# Shaping a Minibinder Against a SpoIIAA-like Protein

The target is a SpoIIAA-like protein from Pseudomonadota, and the sequence used here may be a single domain of it. Its site is a largely hydrophobic surface formed by helices, loops and a few strand residues, with several charged side chains among the nonpolar ones.

Target sequence: MLEILAAPDHVAAYRLSGTLTVDDYDSLIADIEARLARHEKIGILADLTGFHDITLRAGARDLRYGFSKMFELRRFPREALISDKGWIETLVAIANPIIPFVEIRCFKPIEYEAALIWVSEIEGGPEA

The binder has 64 residues in three helices, with most of its contacts on the first.

Starting design: DLLNAGLLIVALHAAFFYVILKRRRRRGEEDEEDEEVLRAIRRFIASALGMSEEEAERFLDSLA

Structure prediction before any mutation:
């Protein structure tokens, strides 16, 4: 299940819960592309607290979209993941130092407001 | 540079997908197609990070 969360227009914020389907991913991609059409750079926030599965087709769609955006990483300067799962925290901690242009941080569910503020503090946003 | 950064982002997404599929196995919900996807992900991550498939498997399995 996908829920689009309240956020500034230059921030794409989502709650992902249960099992993600290809329809969920297509809705997420459409929202991201709409915000990119309005803003040169956007922040991404994904609340993964209730997330625990993905269909094979949804996973394939995610990877395909990643490849389609691989030359546009500077448009996504900050990404916040909301989770209390250790494996997610570990994977982000390992990946973040080696990925240029994009800063990725994992936040605890109680830190949601801090995550939203942090991901909003990007060039060209309302706070610039 | 930008190409390498893009491959690393995709590799991160693939690693997420891999762990999710492995945890599906723990819940008894895996099917035959899951294993083919897991193998493809191991191969991709090994190539993207410049390691053997065995090393990629050990790393990814340690997260699951």
């Amino acid at each position: 299940m996908l829920e689009i969360l309240a956020a500034p227009d230059h921030v794409a914020a989502y709650r992902l819960s249960g099992t993600l389907t290809v329809d969920d991913y297509d809705s997420l991609i459409a929202d991201i592309e709409a915000r990119l059409a309005r803003h040169e750079k956007i922040g991404i926030l994904a609340d993964l607290t209730g997330f625990h599965d993905i269909t094979l087709r949804a996973g394939a769609r995610d990877l395909r979209y990643g490849f389609s955006k691989m030359f546009e990483l500077r448009r996504f300067p900050r990404e916040a993941l909301i989770s209390d799962k250790g494996w997610i925290e570990t994977l982000v901690a390992i990946a973040n130092p080696i990925i240029p242009f994009v800063e990725i941080r994992c936040f605890k569910p109680i830190e949601y407001e801090a995550a939203l503020i942090w991901v909003s503090e990007i060039e060209g946003g309302p706070e610039a | 540079d930008l190409l390498n950064a893009g491959l690393l982002i995709v590799a991160l997404h693939a690693a997420f997908f891999y762990v999710i599929l492995k945890r599906r196995r723990r819940r008894g919900e895996e099917d035959e197609e899951d294993e083919e996807v897991l193998r493809a992900i191991r191969r991709f991550i090994a190539s993207a990070l410049g390691m053997s498939e065995e090393e990629a498997e050990r790393f990814l399995d340690s997260l699951a």

All structures and outcomes here are computed rather than measured, with each change judged from its predicted interface. Every step applies one or more replacements to the best design so far.

## The middle of the first helix

Step 1 makes the replacements V10->F/F17->S/E33->Y. Binder V10 rests against target G66 and F67, binder F17 covers target I54, L56 and G59, and binder E33, in the second helix, grazes target L56. The combination is predicted to destabilize the complex greatly and is dropped. The binder can no longer be placed reliably, so there are no new contacts to interpret. Crowding at position 10 and lost hydrophobic surface at position 17 are both plausible causes.

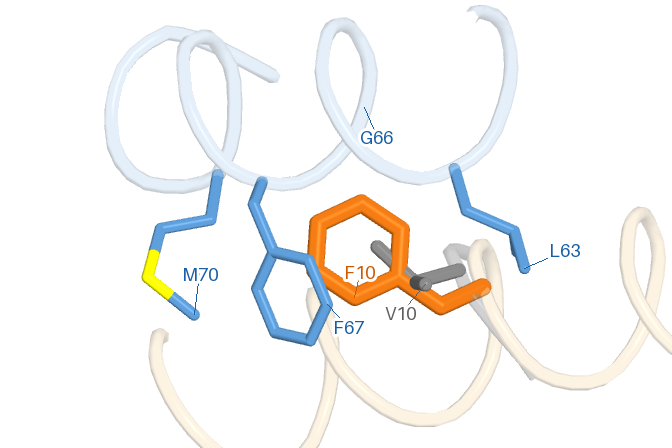
Binder V10->F beside target L63, G66, F67 and M70, with the old side chain gray, the new one orange and the target's residues blue. Throughout, dashed lines are the polar contacts of just the one model drawn; some don't hold up in repeat predictions, and the text doesn't count them.

Step 2 changes only the valine facing target G66 and F67, with V10->R. This is expected to hurt badly, and the starting design stands. The arginine touches the same residues, so the contacts alone do not explain the loss. A glycine lets a neighbouring helix approach closely, and a long, charged side chain probably fits such a tight, nonpolar spot poorly.

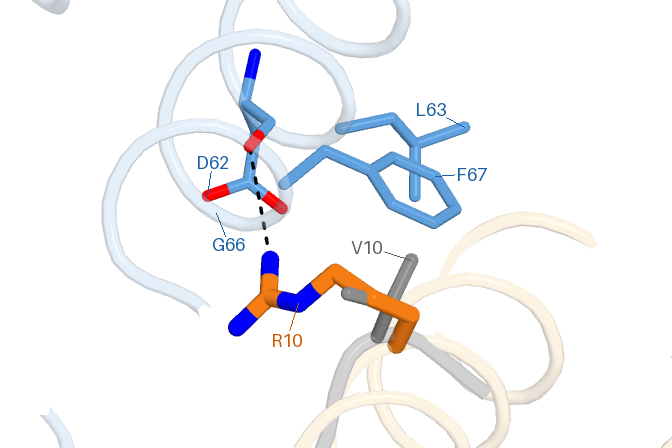
Binder V10->R with target D62, L63, G66 and F67.

In step 3, I9->H replaces an isoleucine lying among target L73, I99 and V102. The replacement is predicted to stabilize the complex and is carried forward. Histidine keeps the contact with target L73 and forms a hydrogen bond to E79, on a target strand. The likely benefit is a polar partner for a carboxylate in otherwise greasy surroundings, which isoleucine cannot provide.

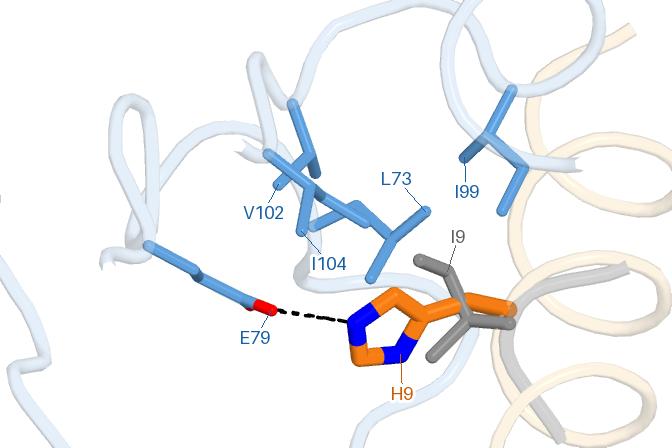
Binder I9->H among target L73, E79, I99, V102 and I104.

Step 4 tries F16->I, where the binder's ring meets target L81, W87, I88 and L91. Predicted stability is about the same, so F16 stays. Isoleucine reaches only W87 of that group. Elsewhere, binder L8 takes over from L12 against target I99, and binder H9 and F17 gain contact with target E79 and L63, respectively. These adjustments may offset the missing ring.

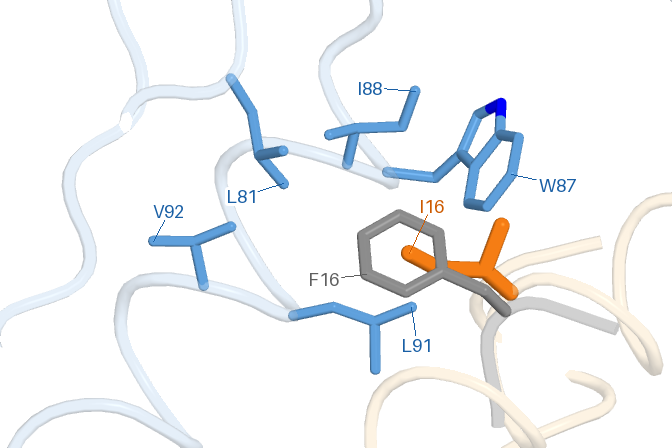
Binder F16->I near target L81, W87, I88, L91 and V92.

Step 5 is A15->S, at a binder alanine that touches target L91. It is expected neither to help nor to hurt, and it is not adopted. Serine keeps the contact, presumably because it is nearly as small as alanine.

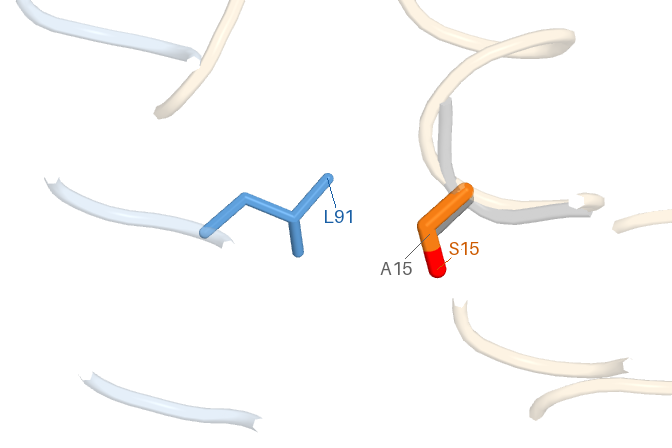
Binder A15->S next to target L91.

Step 6 makes A15->F at the same alanine beside target L91. The prediction is a less stable complex, so the alanine remains. The ring finds no partner beyond L91, while binder A14 loses touch with target L63. Since serine is tolerated, the likely problem is bulk, which may nudge the helix without filling any new space on the target.

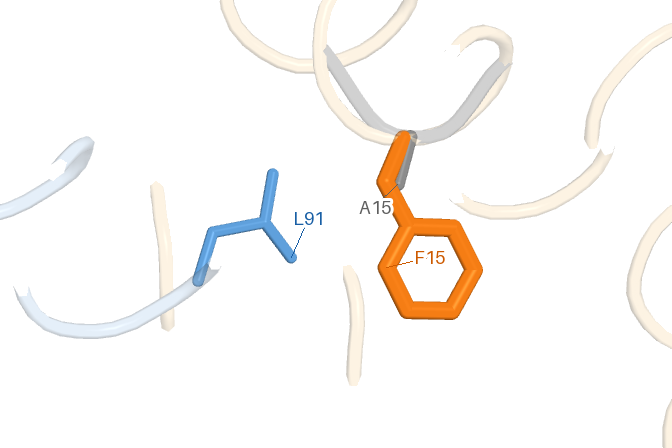
Binder A15->F next to target L91.

Step 7, F17->V, alters the ring that spans target I54, L56 and G59. The change is expected to hurt and is set aside. Valine touches only G59. Although still hydrophobic, it appears too short to cover the target's isoleucine and leucine, which suggests that reach matters here.

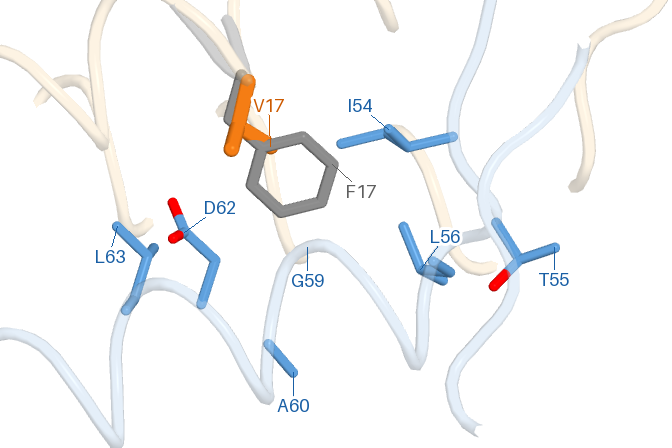
Binder F17->V with nearby target residues, including I54, L56, G59 and L63.

## Along the first helix and into the supporting helices

Step 8 combines L2->K/L12->R/L21->M. Binder L2 lies against target F71 and F101, binder L12 against target L91, A95 and I99, and binder L21 against target L56. Together the replacements are predicted to destabilize the complex severely, and none is kept.

The new K2 retains target F71 but sits near the like charge of target R74, while M21 preserves its contact. Binder R12 lies along target A95, I99 and I104 and forms a salt bridge with target E79, which loses its hydrogen bond to binder H9. Binder L3 and A14 also lose contacts. No single replacement can be blamed, but the salt bridge may well fail to repay the cost of burying a charge and displacing the histidine's bond.

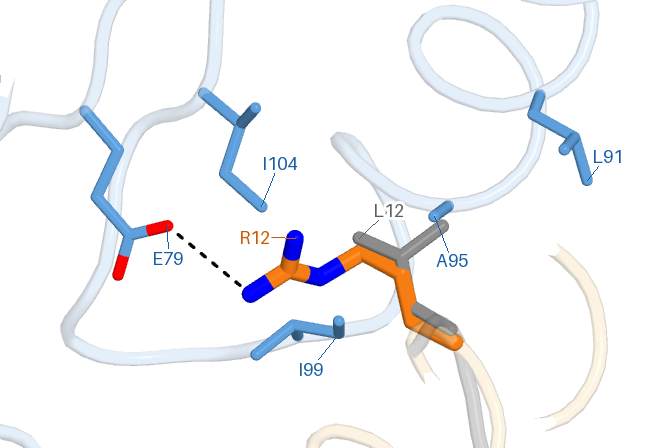
Binder L12->R among target E79, L91, A95, I99 and I104.

Step 9 involves all three helices, with H13->S/L49->K/L63->K. Binder H13 hydrogen-bonds to target D62, binder L49 brushes target I98, and the binder's own L63 leans on target T90 and L91. A large loss of stability is predicted, and the set is discarded. No dependable arrangement of the complex emerges. Removing the histidine while charging two nonpolar positions could disturb the interface, the binder's fold or both.

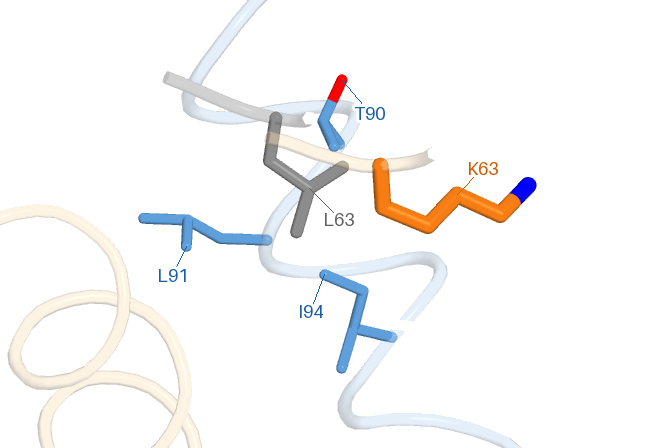
Binder L63->K beside target T90, L91 and I94.

Step 10 introduces L2->Y/R24->N/D34->F. Binder L2 contacts target F71 and F101, and binder D34 just reaches target L56. Binder R24 makes a salt bridge with target D53 and a hydrogen bond to the backbone of target I54. These replacements are expected to hurt, leaving the best design so far unchanged.

The tyrosine has no stable partner, although F34 settles against target L56. Binder N24 hydrogen-bonds to target D53 and the backbone of target H52, but the salt bridges from binder positions 24 and 27 are gone. The lost charge pairing and leucine contacts may outweigh the gains, even with binder E29 no longer near the like charge of target D53.

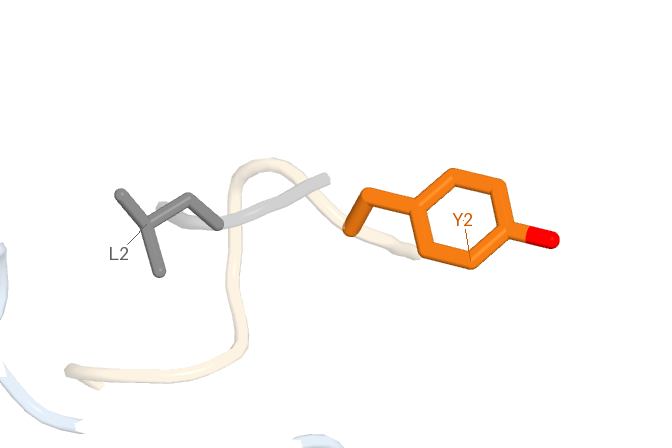
Binder L2->Y, with the old binder laid onto the new pose and no target residue close enough to be drawn.

Step 11 makes I41->L in the second helix, where the isoleucine has no consistent contact with the target. The replacement is expected to help, and it joins H9 in the best design so far. Leucine only skims target L63, and binder A14 loses its contact with that residue, so the contacts do not explain the gain. Leucine's greater preference for helices, or a better fit within the binder, may contribute.

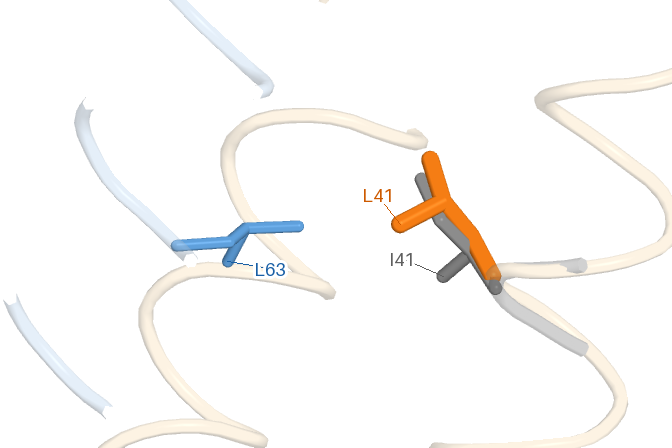
Binder I41->L near target L63.

## The hydrophobic face and its edges

Step 12 applies L12->F/A15->S/I20->T. Binder L12 touches target L91, A95 and I99, binder A15 touches target L91, and binder I20 meets target F51, D53, I54 and W87. The set is predicted to stabilize the complex, and all three replacements are carried forward.

The new F12 gives up target I99 but adds V92 and I104. Binder S15 keeps its contact, and T20 keeps all but target W87. Nearby, binder F16 trades target L81 for L48 and F51, binder A14 regains target L63, and binder F59 leaves target L91. Fuller occupation of the hydrophobic pocket by F12 is a plausible cause, as is a more polar neighbour for target D53. Neither is tested alone, and A15->S by itself makes no clear difference in step 5.

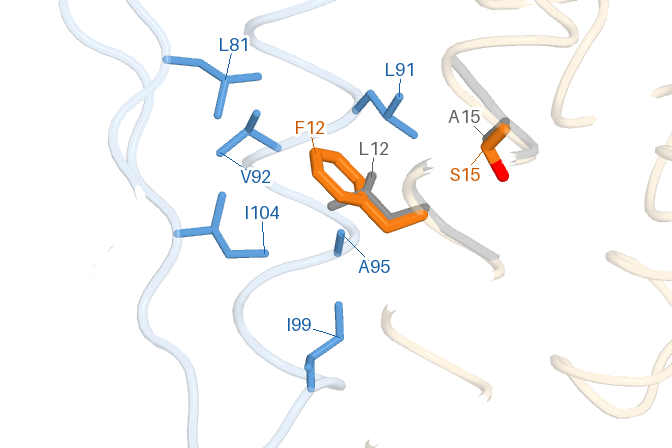
Binder L12->F/A15->S with target L81, L91, V92, A95, I99 and I104.

Step 13, L2->M, changes the leucine beside target F71 and F101. The predicted effect is negligible, and leucine is retained. Methionine touches both rings and also reaches target R74, so either flexible nonpolar side chain seems adequate at this edge.

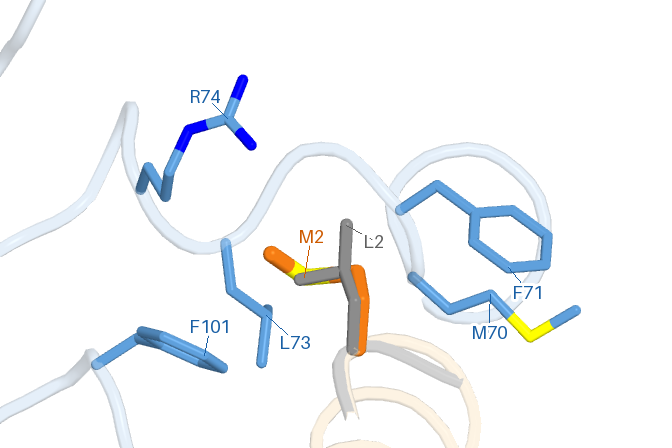
Binder L2->M near target M70, F71, L73, R74 and F101.

Step 14 makes F16->L/F17->T/T20->S. Binder F16 now contacts target L48, F51, W87, I88 and L91. Binder F17 covers target I54, L56, G59 and L63, and binder T20 meets target F51, D53 and I54. The combination is expected to hurt greatly and is rejected.

Of those target partners, L16 keeps only W87 and L91, and T17 only I54 and G59. Binder S20 touches target D53 and hydrogen-bonds to the backbone of target I54, but binder R24 loses its bond to that backbone and binder R27 separates from target H52. Shrinking three neighbours at once probably removes too much buried surface. Steps 4 and 7 make position 17 a stronger suspect than position 16, without settling the matter.

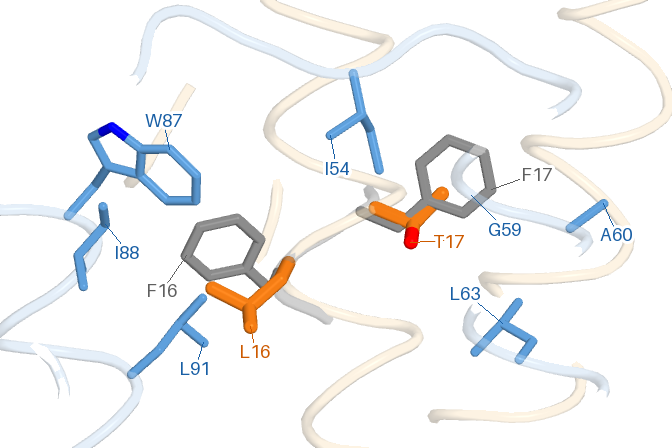
Binder F16->L/F17->T with target residues including I54, G59, L63, W87, I88 and L91.

In step 15, R23->Q replaces a binder arginine lying against target W87. Predicted stability is essentially unchanged, so arginine stays. Glutamine rests on the same ring, suggesting that this contact does not depend on a positive charge.

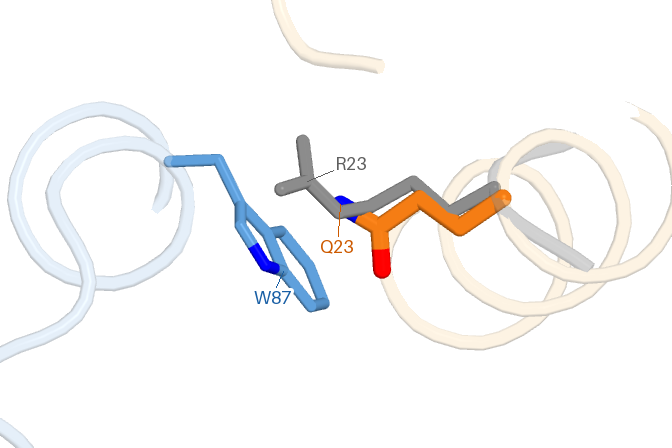
Binder R23->Q beside target W87.

Step 16 tries F12->W, at the ring surrounded by target L91, V92, A95 and I104. The replacement is predicted to destabilize the complex, and phenylalanine is kept. Tryptophan adds target L81 and I99 and a hydrogen bond to the backbone of target L91. However, it loses target V92, and binder S15 parts from target L91. The larger ring may overfill the pocket, so that touching more residues does not mean fitting better.

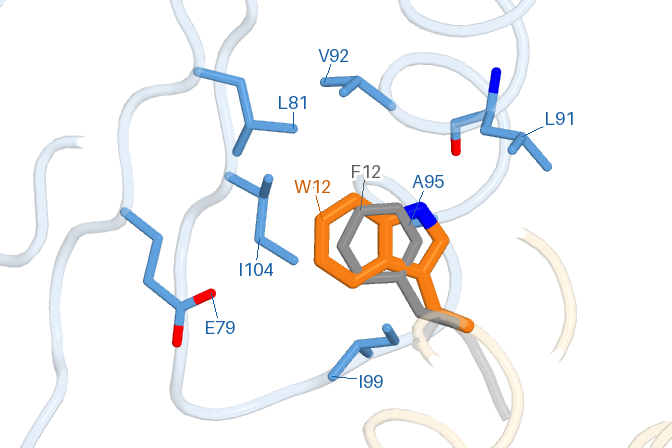
Binder F12->W among target E79, L81, L91, V92, A95, I99 and I104.

## The interface as a whole

The best design overall comes from step 12 and carries I9->H/L12->F/A15->S/I20->T/I41->L. It is predicted to form a far more stable complex than the starting design, and its interface is modelled with confidence.

Final design: DLLNAGLLHVAFHASFFYVTLKRRRRRGEEDEEDEEVLRALRRFIASALGMSEEEAERFLDSLA

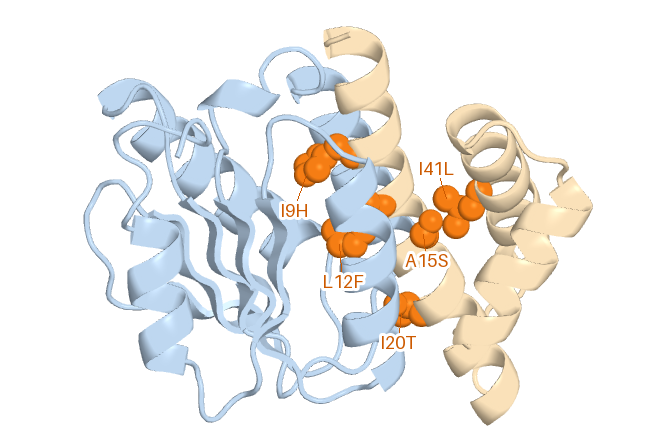
The whole final complex, with the target pale blue, the binder pale orange and the side chains that differ from the start as orange spheres.

The predictions favor a binder helix with a closely fitted hydrophobic face. Phenylalanine suits position 12, against target L91, V92, A95 and I104, and position 17, across target I54, L56 and G59. Binder position 16 accepts phenylalanine or isoleucine, position 10 is best left as a compact valine, and position 15 prefers alanine or serine. At the binder's edges, position 2 takes leucine or methionine and position 23 arginine or glutamine. Threonine is accommodated at position 20, and leucine is preferred to isoleucine at position 41.

Around that face, the favored design gives the target's acidic residues polar partners: binder H9 for E79, binder H13 for D62, and binder R24 and R27 for D53. Only the first of these is supported by a single replacement. The predictions disfavor arginine at position 10, tryptophan at 12, a bulky ring at 15 and a short side chain at 17. Less certainly, because the evidence comes from combined replacements, they also argue against putting charges on the binder's other hydrophobic contacts or giving up its partners for target D53 and D62.